Nanobody variants against a DUF4160 domain-containing protein

An aspartate on a helix of the target, a DUF4160 domain-containing protein, gave this site its character: in the starting model, arginine and asparagine side chains from the nanobody converged on its carboxylate. All structures and changes in binding described here were computed, and none was measured at the bench.

Target sequence: MVTLHRAPAWKIAVYGRDHGVPHFHVEGKGWRCSVSIATLELIIGQPPKDALAAAIGWASDHQADLMRTWRELNP

Starting nanobody: DVQLVESGGGLVQPGGSLRLSCAASGFTSSINLMGWFRQAPGKEREFIGAITWRLGITFYAVSVKGRFTISRDNSKNTLYLQMNSLRPEDTAVYYCAAIVRGDPEGRDGWAYWGQGTLVTVSS

Predicted structure:
Amino acid sequence: MVTLHRAPAWKIAVYGRDHGVPHFHVEGKGWRCSVSIATLELIIGQPPKDALAAAIGWASDHQADLMRTWRELNP
Amino acid sequence: DVQLVESGGGLVQPGGSLRLSCAASGFTSSINLMGWFRQAPGKEREFIGAITWRLGITFYAVSVKGRFTISRDNSKNTLYLQMNSLRPEDTAVYYCAAIVRGDPEGRDGWAYWGQGTLVTVSS
């Protein structure tokens, strides 16, 4: 697991030993979700909408870093 | 710093439409995300929706999905909110807000806010 971004109420992380399309997690207190790295679409979860928007905002500027981390952890 | 100024609020009948604008000025090249919030008297501030500034990806609260549309014009540094099928419960002060990338003071999240514009939906 690699944490790529921390906000006051949530973080963005990429996990190893994972399956499916390349994705990252957004995790906060009592909730988590998965978002496709390539499309920036929510895959699973019911995050607070303002947190999701902020996370995807950050991710849109960092897709290359996210994909590189995914490939490193899921060879 | 980024300054945000909302405009376009007013009185409208139920079922009507209204378009809000939010002009951004200052250090606008750092804007990552812009969004709309609202606050009715005696209630907590509610997230309405947002748009990623570079890619134009939009997000909506369930309460407004299908009725409200967010857009932006990057050449004018202006955020818009098109509100259709307005209801009395949409009455609130509407606020524009922004998230900037690389804030020198390390401010995260919705750190920049306008002063708000009042929308009243009443017959």

That aspartate was target D61; residues not marked as the target's belong to the nanobody. Before it, the helix presented a largely nonpolar face of target L52, A53, A54, I56 and G57, on which all three nanobody CDR loops rested, while framework F47 lay against target K49 and D50. Each round made swaps in the template, meaning the best design up to that point.

1. I57L/F59W, both in CDR2, was expected to reduce affinity sharply, and the template stayed. I57 had rested on target L40, and F59 on target L52, A53 and I56. The variant could not be placed reliably, so its contacts were unknown. An indole may have been too bulky for the phenyl ring's seat, but this round could not separate the swaps.

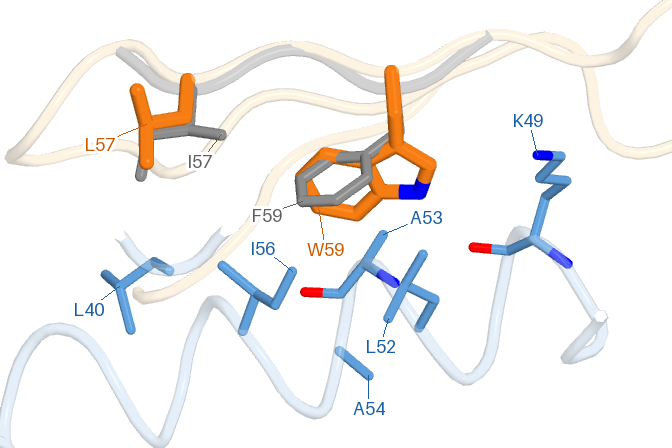
I57L/F59W near target L40, L52, A53 and I56, with old side chains in gray, new ones in orange and target residues in blue. Each close-up shows one of several predicted models, with close polar atoms joined by dashes; a bond that most other predictions lack is treated as absent in the text.

2. E105P/R107S, in CDR3, made the nanobody more likely to bind, by the model, and both swaps entered the template. Neither old residue had held a steady contact with the target. P105 made none either, and S107 only grazed target P8, so contacts did not explain the gain. Proline may have restricted the loop to a more useful shape.

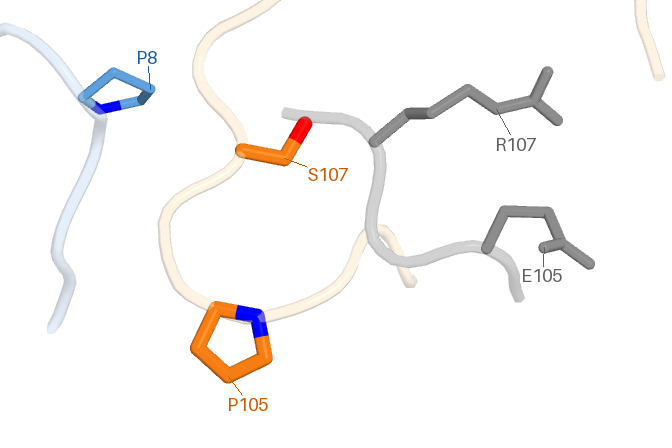
E105P/R107S shown with target P8.

3. With N32Q/R54S, predicted affinity fell steeply, and the pair was dropped. In CDR1, N32 had hydrogen-bonded to target D61 and the backbone of target G57. In CDR2, R54 had formed a salt bridge with target D61 and a hydrogen bond to the backbone of target S60. No dependable complex emerged. Serine lacks arginine's reach and charge, and glutamine may have carried the amide too far.

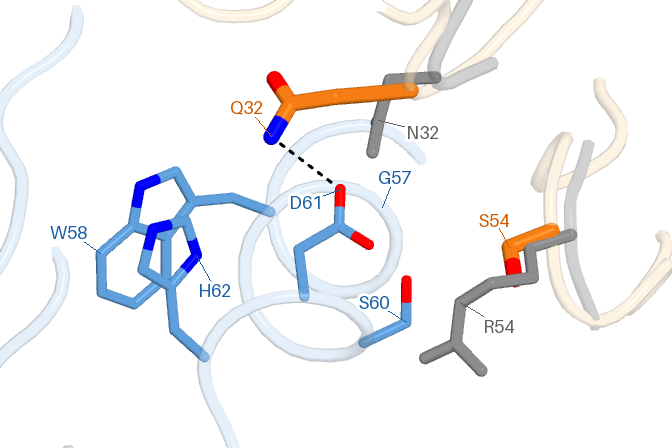
N32Q/R54S beside target G57, W58, S60 and D61.

4. F59S/R101Y was far less likely to bind, by the model, and was set aside. F59 had covered the nonpolar face of the target helix, while R101 in CDR3 had lain against target D61 and paired with its charge. The variant's position was uncertain, but losing either the ring's hydrophobic cover or the salt bridge could have accounted for the result.

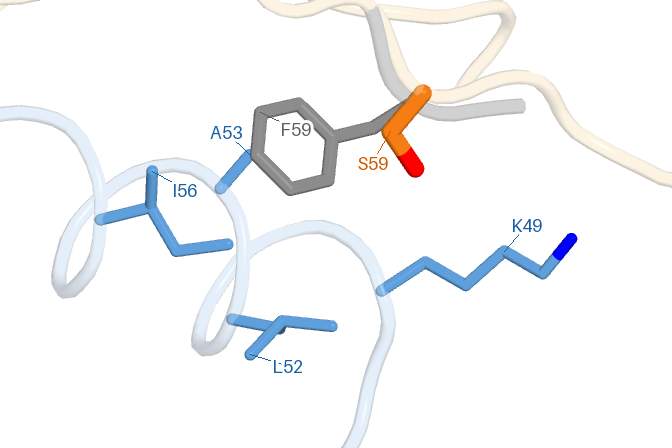
F59S with target K49, L52, A53 and I56.

5. A large reduction in affinity was expected for F59Y/G106P, leaving the template unchanged. Tyrosine added a hydroxyl to the ring that had sat on target L52, A53 and I56, where a polar group might find no partner. Proline constrained a CDR3 position where glycine had just brushed target P8. With no trustworthy structure, either explanation remained open.

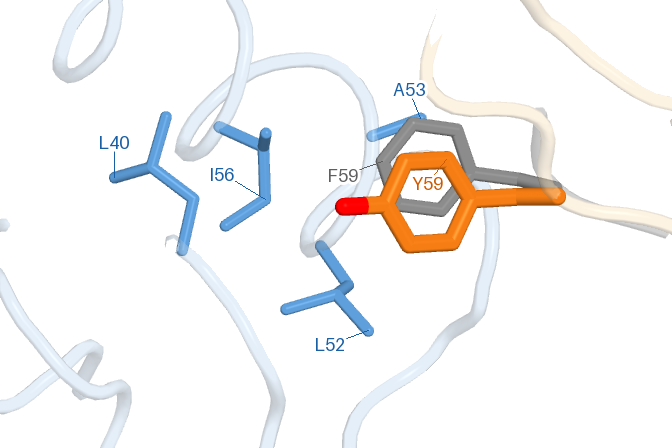
F59Y near target L40, L52, A53 and I56.

6. The charge reversals R54E/D108K left the nanobody much less likely to bind, by the model, and were not kept. R54 had paired with target D61, whereas D108 in CDR3 had only skimmed target A9 and W10. The new arrangement was unresolved, though a glutamate facing target D61 would plausibly have turned attraction into repulsion.

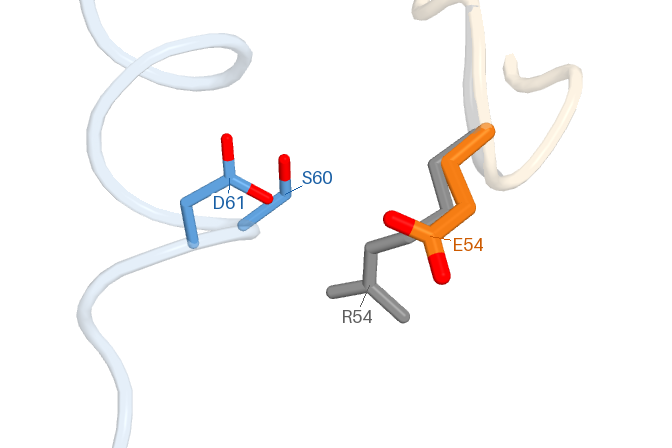
R54E beside target S60 and D61.

7. N32V/R101N was expected to reduce affinity greatly, so the template held. Both old side chains had engaged target D61, and the variant found no convincing placement. Valine cannot supply the side-chain hydrogen bonds of N32, and asparagine is too short and too neutral to stand in for R101. The polar network may therefore have weakened from both sides.

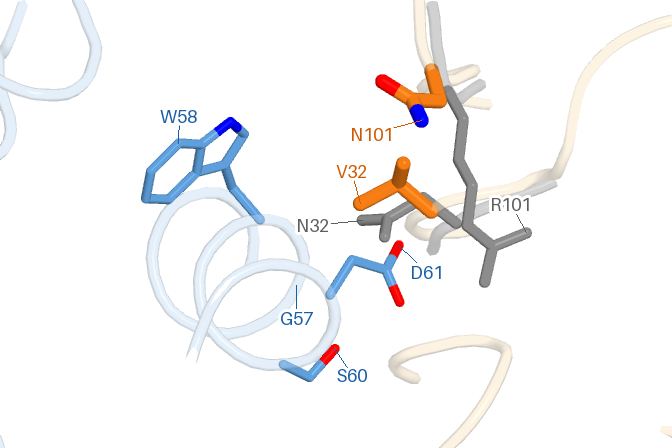
N32V/R101N with target G57, W58, S60 and D61.

8. By the model, R101G/S107R was far less likely to bind, and it went no further. It removed the R101 salt bridge to target D61 and restored the starting arginine near target P8, yielding no reliable complex. Since the starting design had formed a modelled interface with R107 present, the loss of R101 seemed the likelier cause.

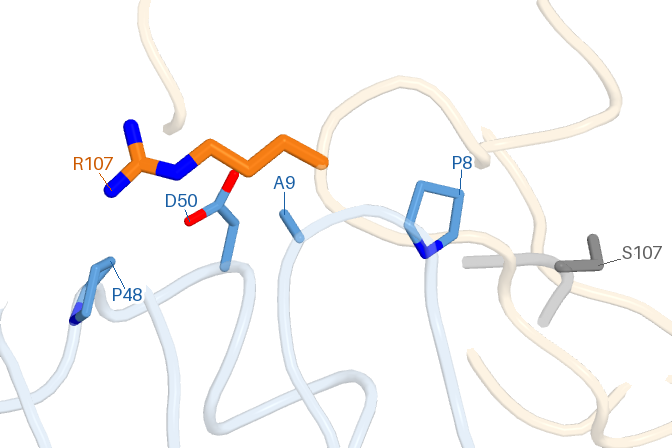
S107R near target P8, A9, P48 and D50.

9. Expected affinity dropped heavily with I57A/R101H, which was discarded. The model could not settle where this variant sat. Alanine would probably have fallen short of target L40, which I57 had touched, and histidine, shorter than arginine and mostly uncharged at neutral pH, would have been a poor partner for target D61.

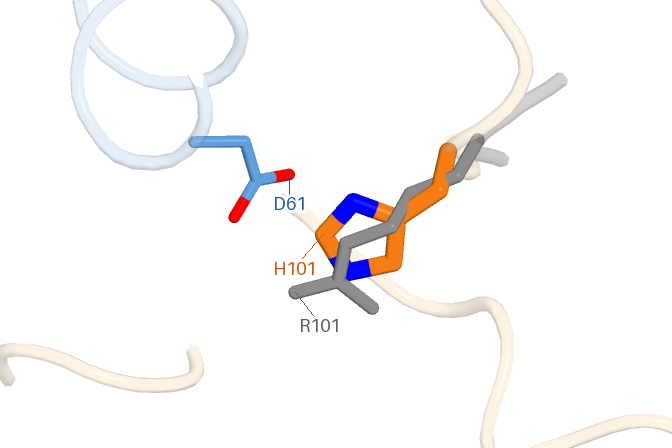
R101H beside target D61.

10. L55D/F59Y, both in CDR2, made binding much less likely in the model, and the template was retained. L55 had leaned on target S60, so an aspartate there could have brought negative charge close to target D61. The tyrosine again added a hydroxyl by the nonpolar helix face. Neither idea could be checked, because the predicted placement was unreliable.

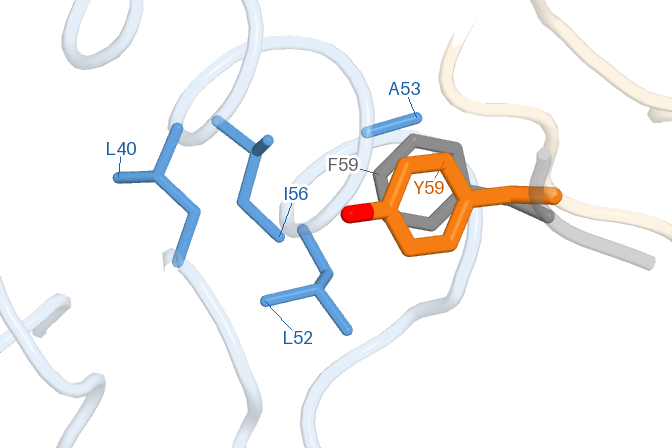
F59Y shown with target L40, L52, A53 and I56.

11. For I99F/R101K, in CDR3, the model anticipated a severe loss of affinity, and neither swap was adopted. I99 had fitted against target A54 and R101 had bridged to target D61; the new contacts could not be read. Phenylalanine may have crowded the helix, or lysine, despite keeping the charge, may have lacked the reach and hydrogen-bonding geometry of arginine.

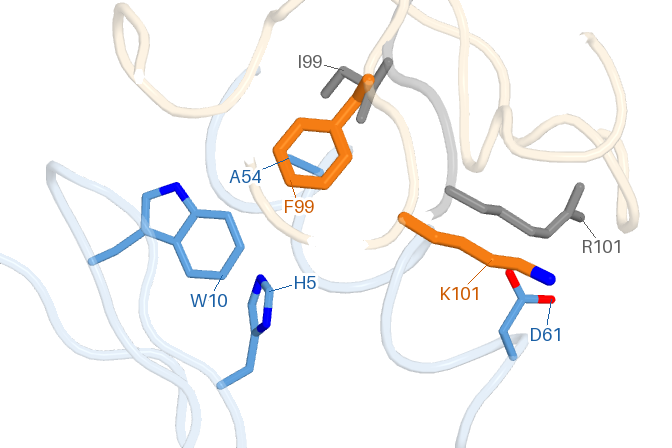
I99F/R101K with target H5, W10, A54 and D61.

12. L33I/F59Y was expected to reduce affinity by a wide margin and did not replace the template. L33 in CDR1 had covered target A53 and A54, next to the patch under F59. The variant had no well-defined binding position. Every pair containing F59Y had now fared badly, which cast suspicion on the hydroxyl, although it had never been tried alone.

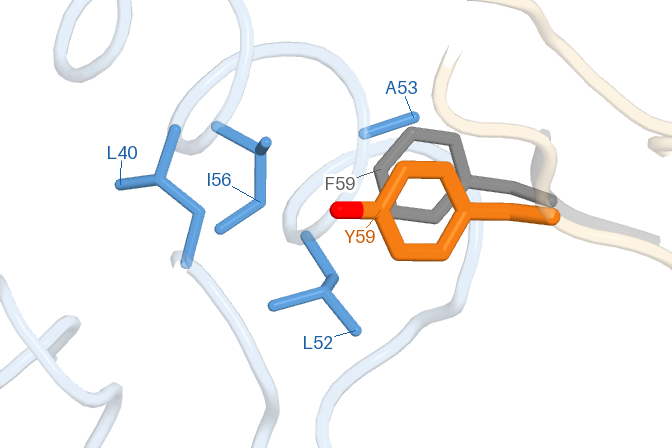
F59Y beside target L40, L52, A53 and I56.

13. L33I/G106W was expected to enhance affinity and became the template. I33 kept the contact with target A53 but gave up target A54, and W106, like the glycine, only brushed target P8. Meanwhile N32 gained a hydrogen bond to the backbone of target W58, so the branched isoleucine may have adjusted its neighbor's seating. Credit could not be divided, but the tolerance of I33 here pointed further to F59Y as the trouble in round 12.

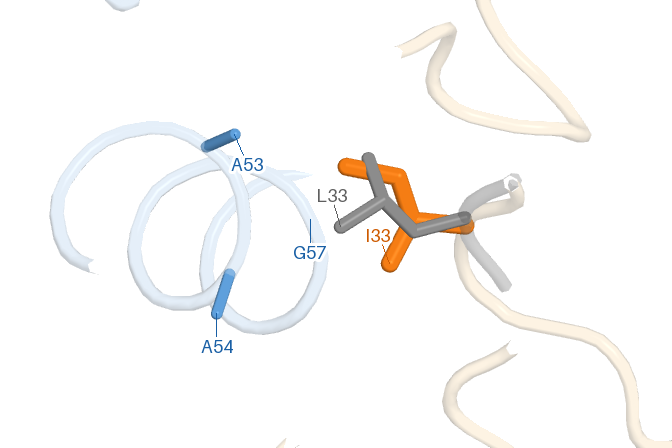
L33I with target A53, A54 and G57.

14. The CDR3 pair R101Y/W110K was much less likely to bind, by the model, and was left behind. Tyrosine could not reproduce the R101 salt bridge to target D61. W110 had made only glancing contact with target D50 and A54, though its ring might have supported the loop. No credible complex was available to distinguish these effects.

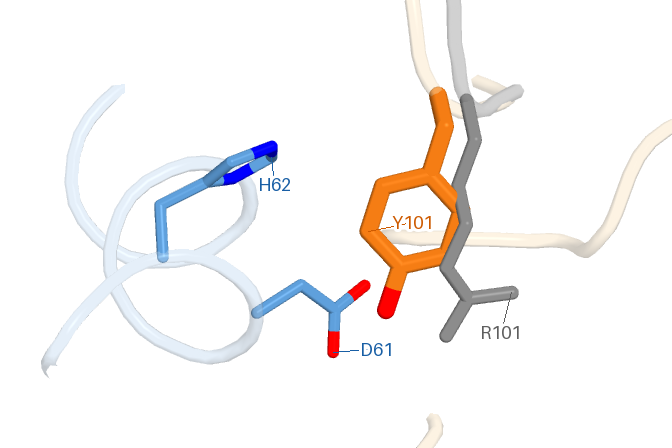
R101Y near target D61 and H62.

15. With W106G/D108Y, the nanobody became more likely to bind, by the model, and the variant took over as template. The restored G106 lightly touched target R6 and P8. Where D108 had merely grazed target P8, Y108 nestled against target H5, W10, A54 and W58 and hydrogen-bonded to the backbone of target A54 and W58. Tyrosine suited this aromatic patch between strands and helix, offering both a ring and a hydroxyl. It probably drove the gain, although the swaps were not tested separately.

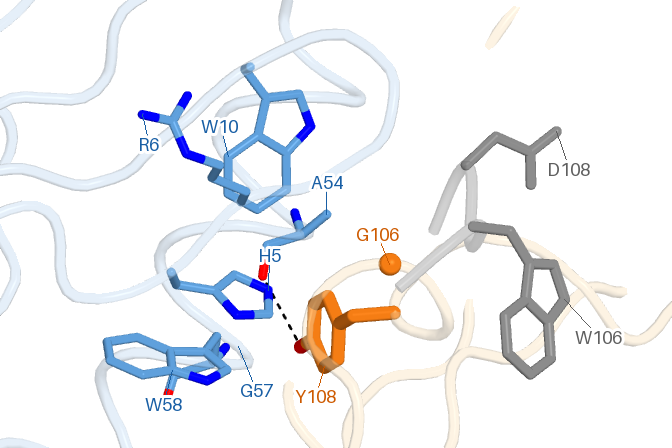
W106G/D108Y with target H5, R6, W10, A54 and W58.

16. I57L/P104E left expected affinity about the same, and the template stayed. L57 lay on target L40 as isoleucine had, and position 104 in CDR3 made no lasting contact before or after. Y108 lost its packing against target W10 and A54 without an evident net cost. Leucine's acceptability here suggested that F59W had been the harmful swap in round 1, albeit in a different template.

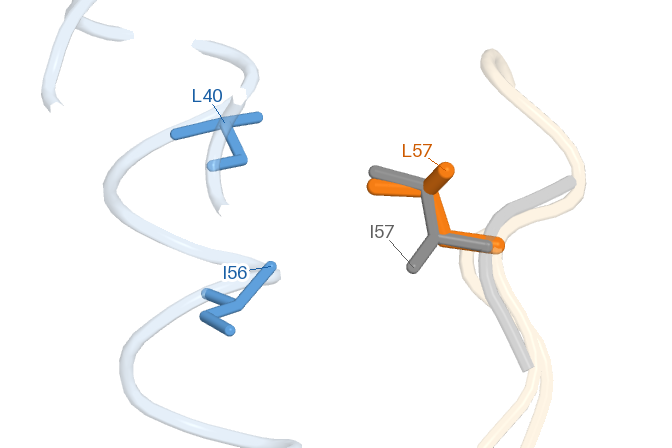
I57L beside target L40 and I56.

17. R54K/W110F was expected to reduce affinity drastically and was not carried forward. Both swaps preserved side-chain class, yet the variant could not be positioned with confidence. Lysine may have been unable to engage target D61 and the backbone of target S60 together, as arginine's broad guanidinium had. Alternatively, the smaller ring at 110, on the fringe of target D50 and A54, may have unsettled CDR3.

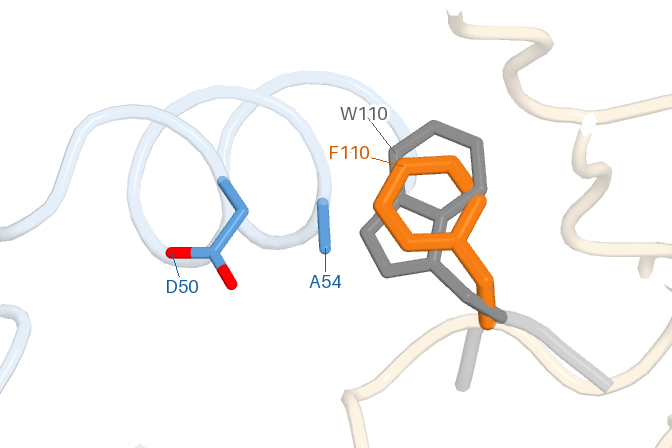
W110F near target D50 and A54.

18. The model rated R54I/F59Y far less likely to bind, so the template stood. Isoleucine offered neither charge nor side-chain hydrogen bonds to target D61 and S60, and tyrosine again altered the ring that had covered target L52, A53 and I56. No secure placement was found, and either swap could have been responsible.

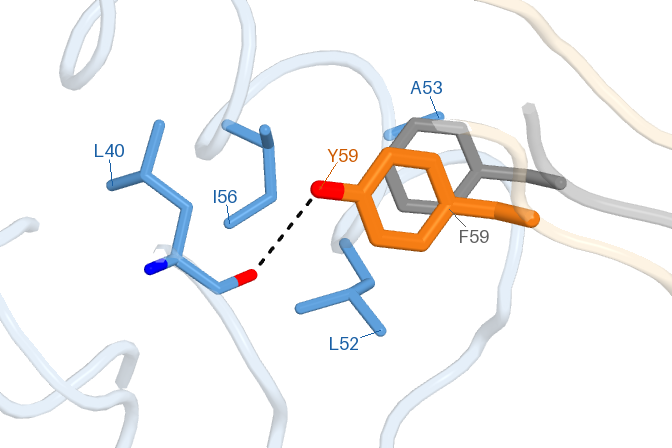
F59Y alongside target L40, L52, A53 and I56.

The best design was the template from round 15. It differed from the start by L33I/E105P/R107S/D108Y, had a confidently modelled interface, and was predicted to be far more likely to bind.

Final nanobody: DVQLVESGGGLVQPGGSLRLSCAASGFTSSINIMGWFRQAPGKEREFIGAITWRLGITFYAVSVKGRFTISRDNSKNTLYLQMNSLRPEDTAVYYCAAIVRGDPPGSYGWAYWGQGTLVTVSS

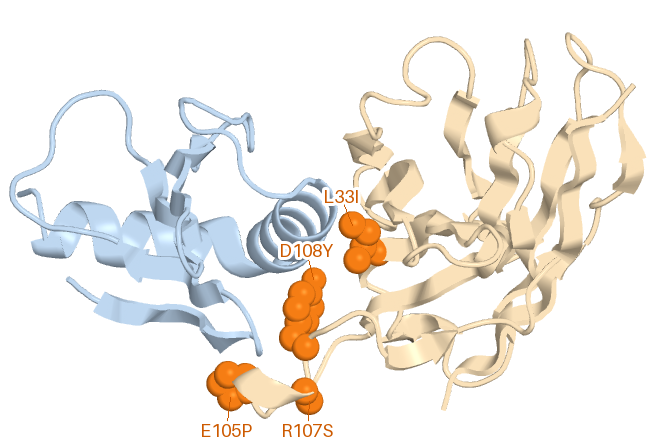
The whole final complex, with the target in pale blue, the nanobody in pale orange and side chains that differ from the start as orange spheres.

Taken together, the predictions favored a binder that surrounded target D61 with arginines at 54 and 101 and a short amide at 32, which also reached the backbone of target G57 and W58. Along the helix they favored nonpolar side chains: F59 on target L52, A53 and I56, I33 on target A53, I99 on target A54 and L55 on target S60. Either isoleucine or leucine at 57 served against target L40, and framework F37 and F47 covered the region around target D50. In CDR3, the preferred design placed a tyrosine at 108 against target H5, W10, A54 and W58, with P105 and S107 helping as a pair for reasons the contacts did not reveal.

The swaps to avoid, on these predictions, were replacements of N32, R54 or R101, even lysine for arginine, and a smaller, larger or hydroxyl-bearing side chain at 59. Because all swaps came in pairs, those cautions rested on recurring patterns, and the evidence against changing L55, I99 or W110 was weaker still. The predictions favored keeping the polar cluster and the phenyl ring intact while extending CDR3's contact onto the target's aromatic patch.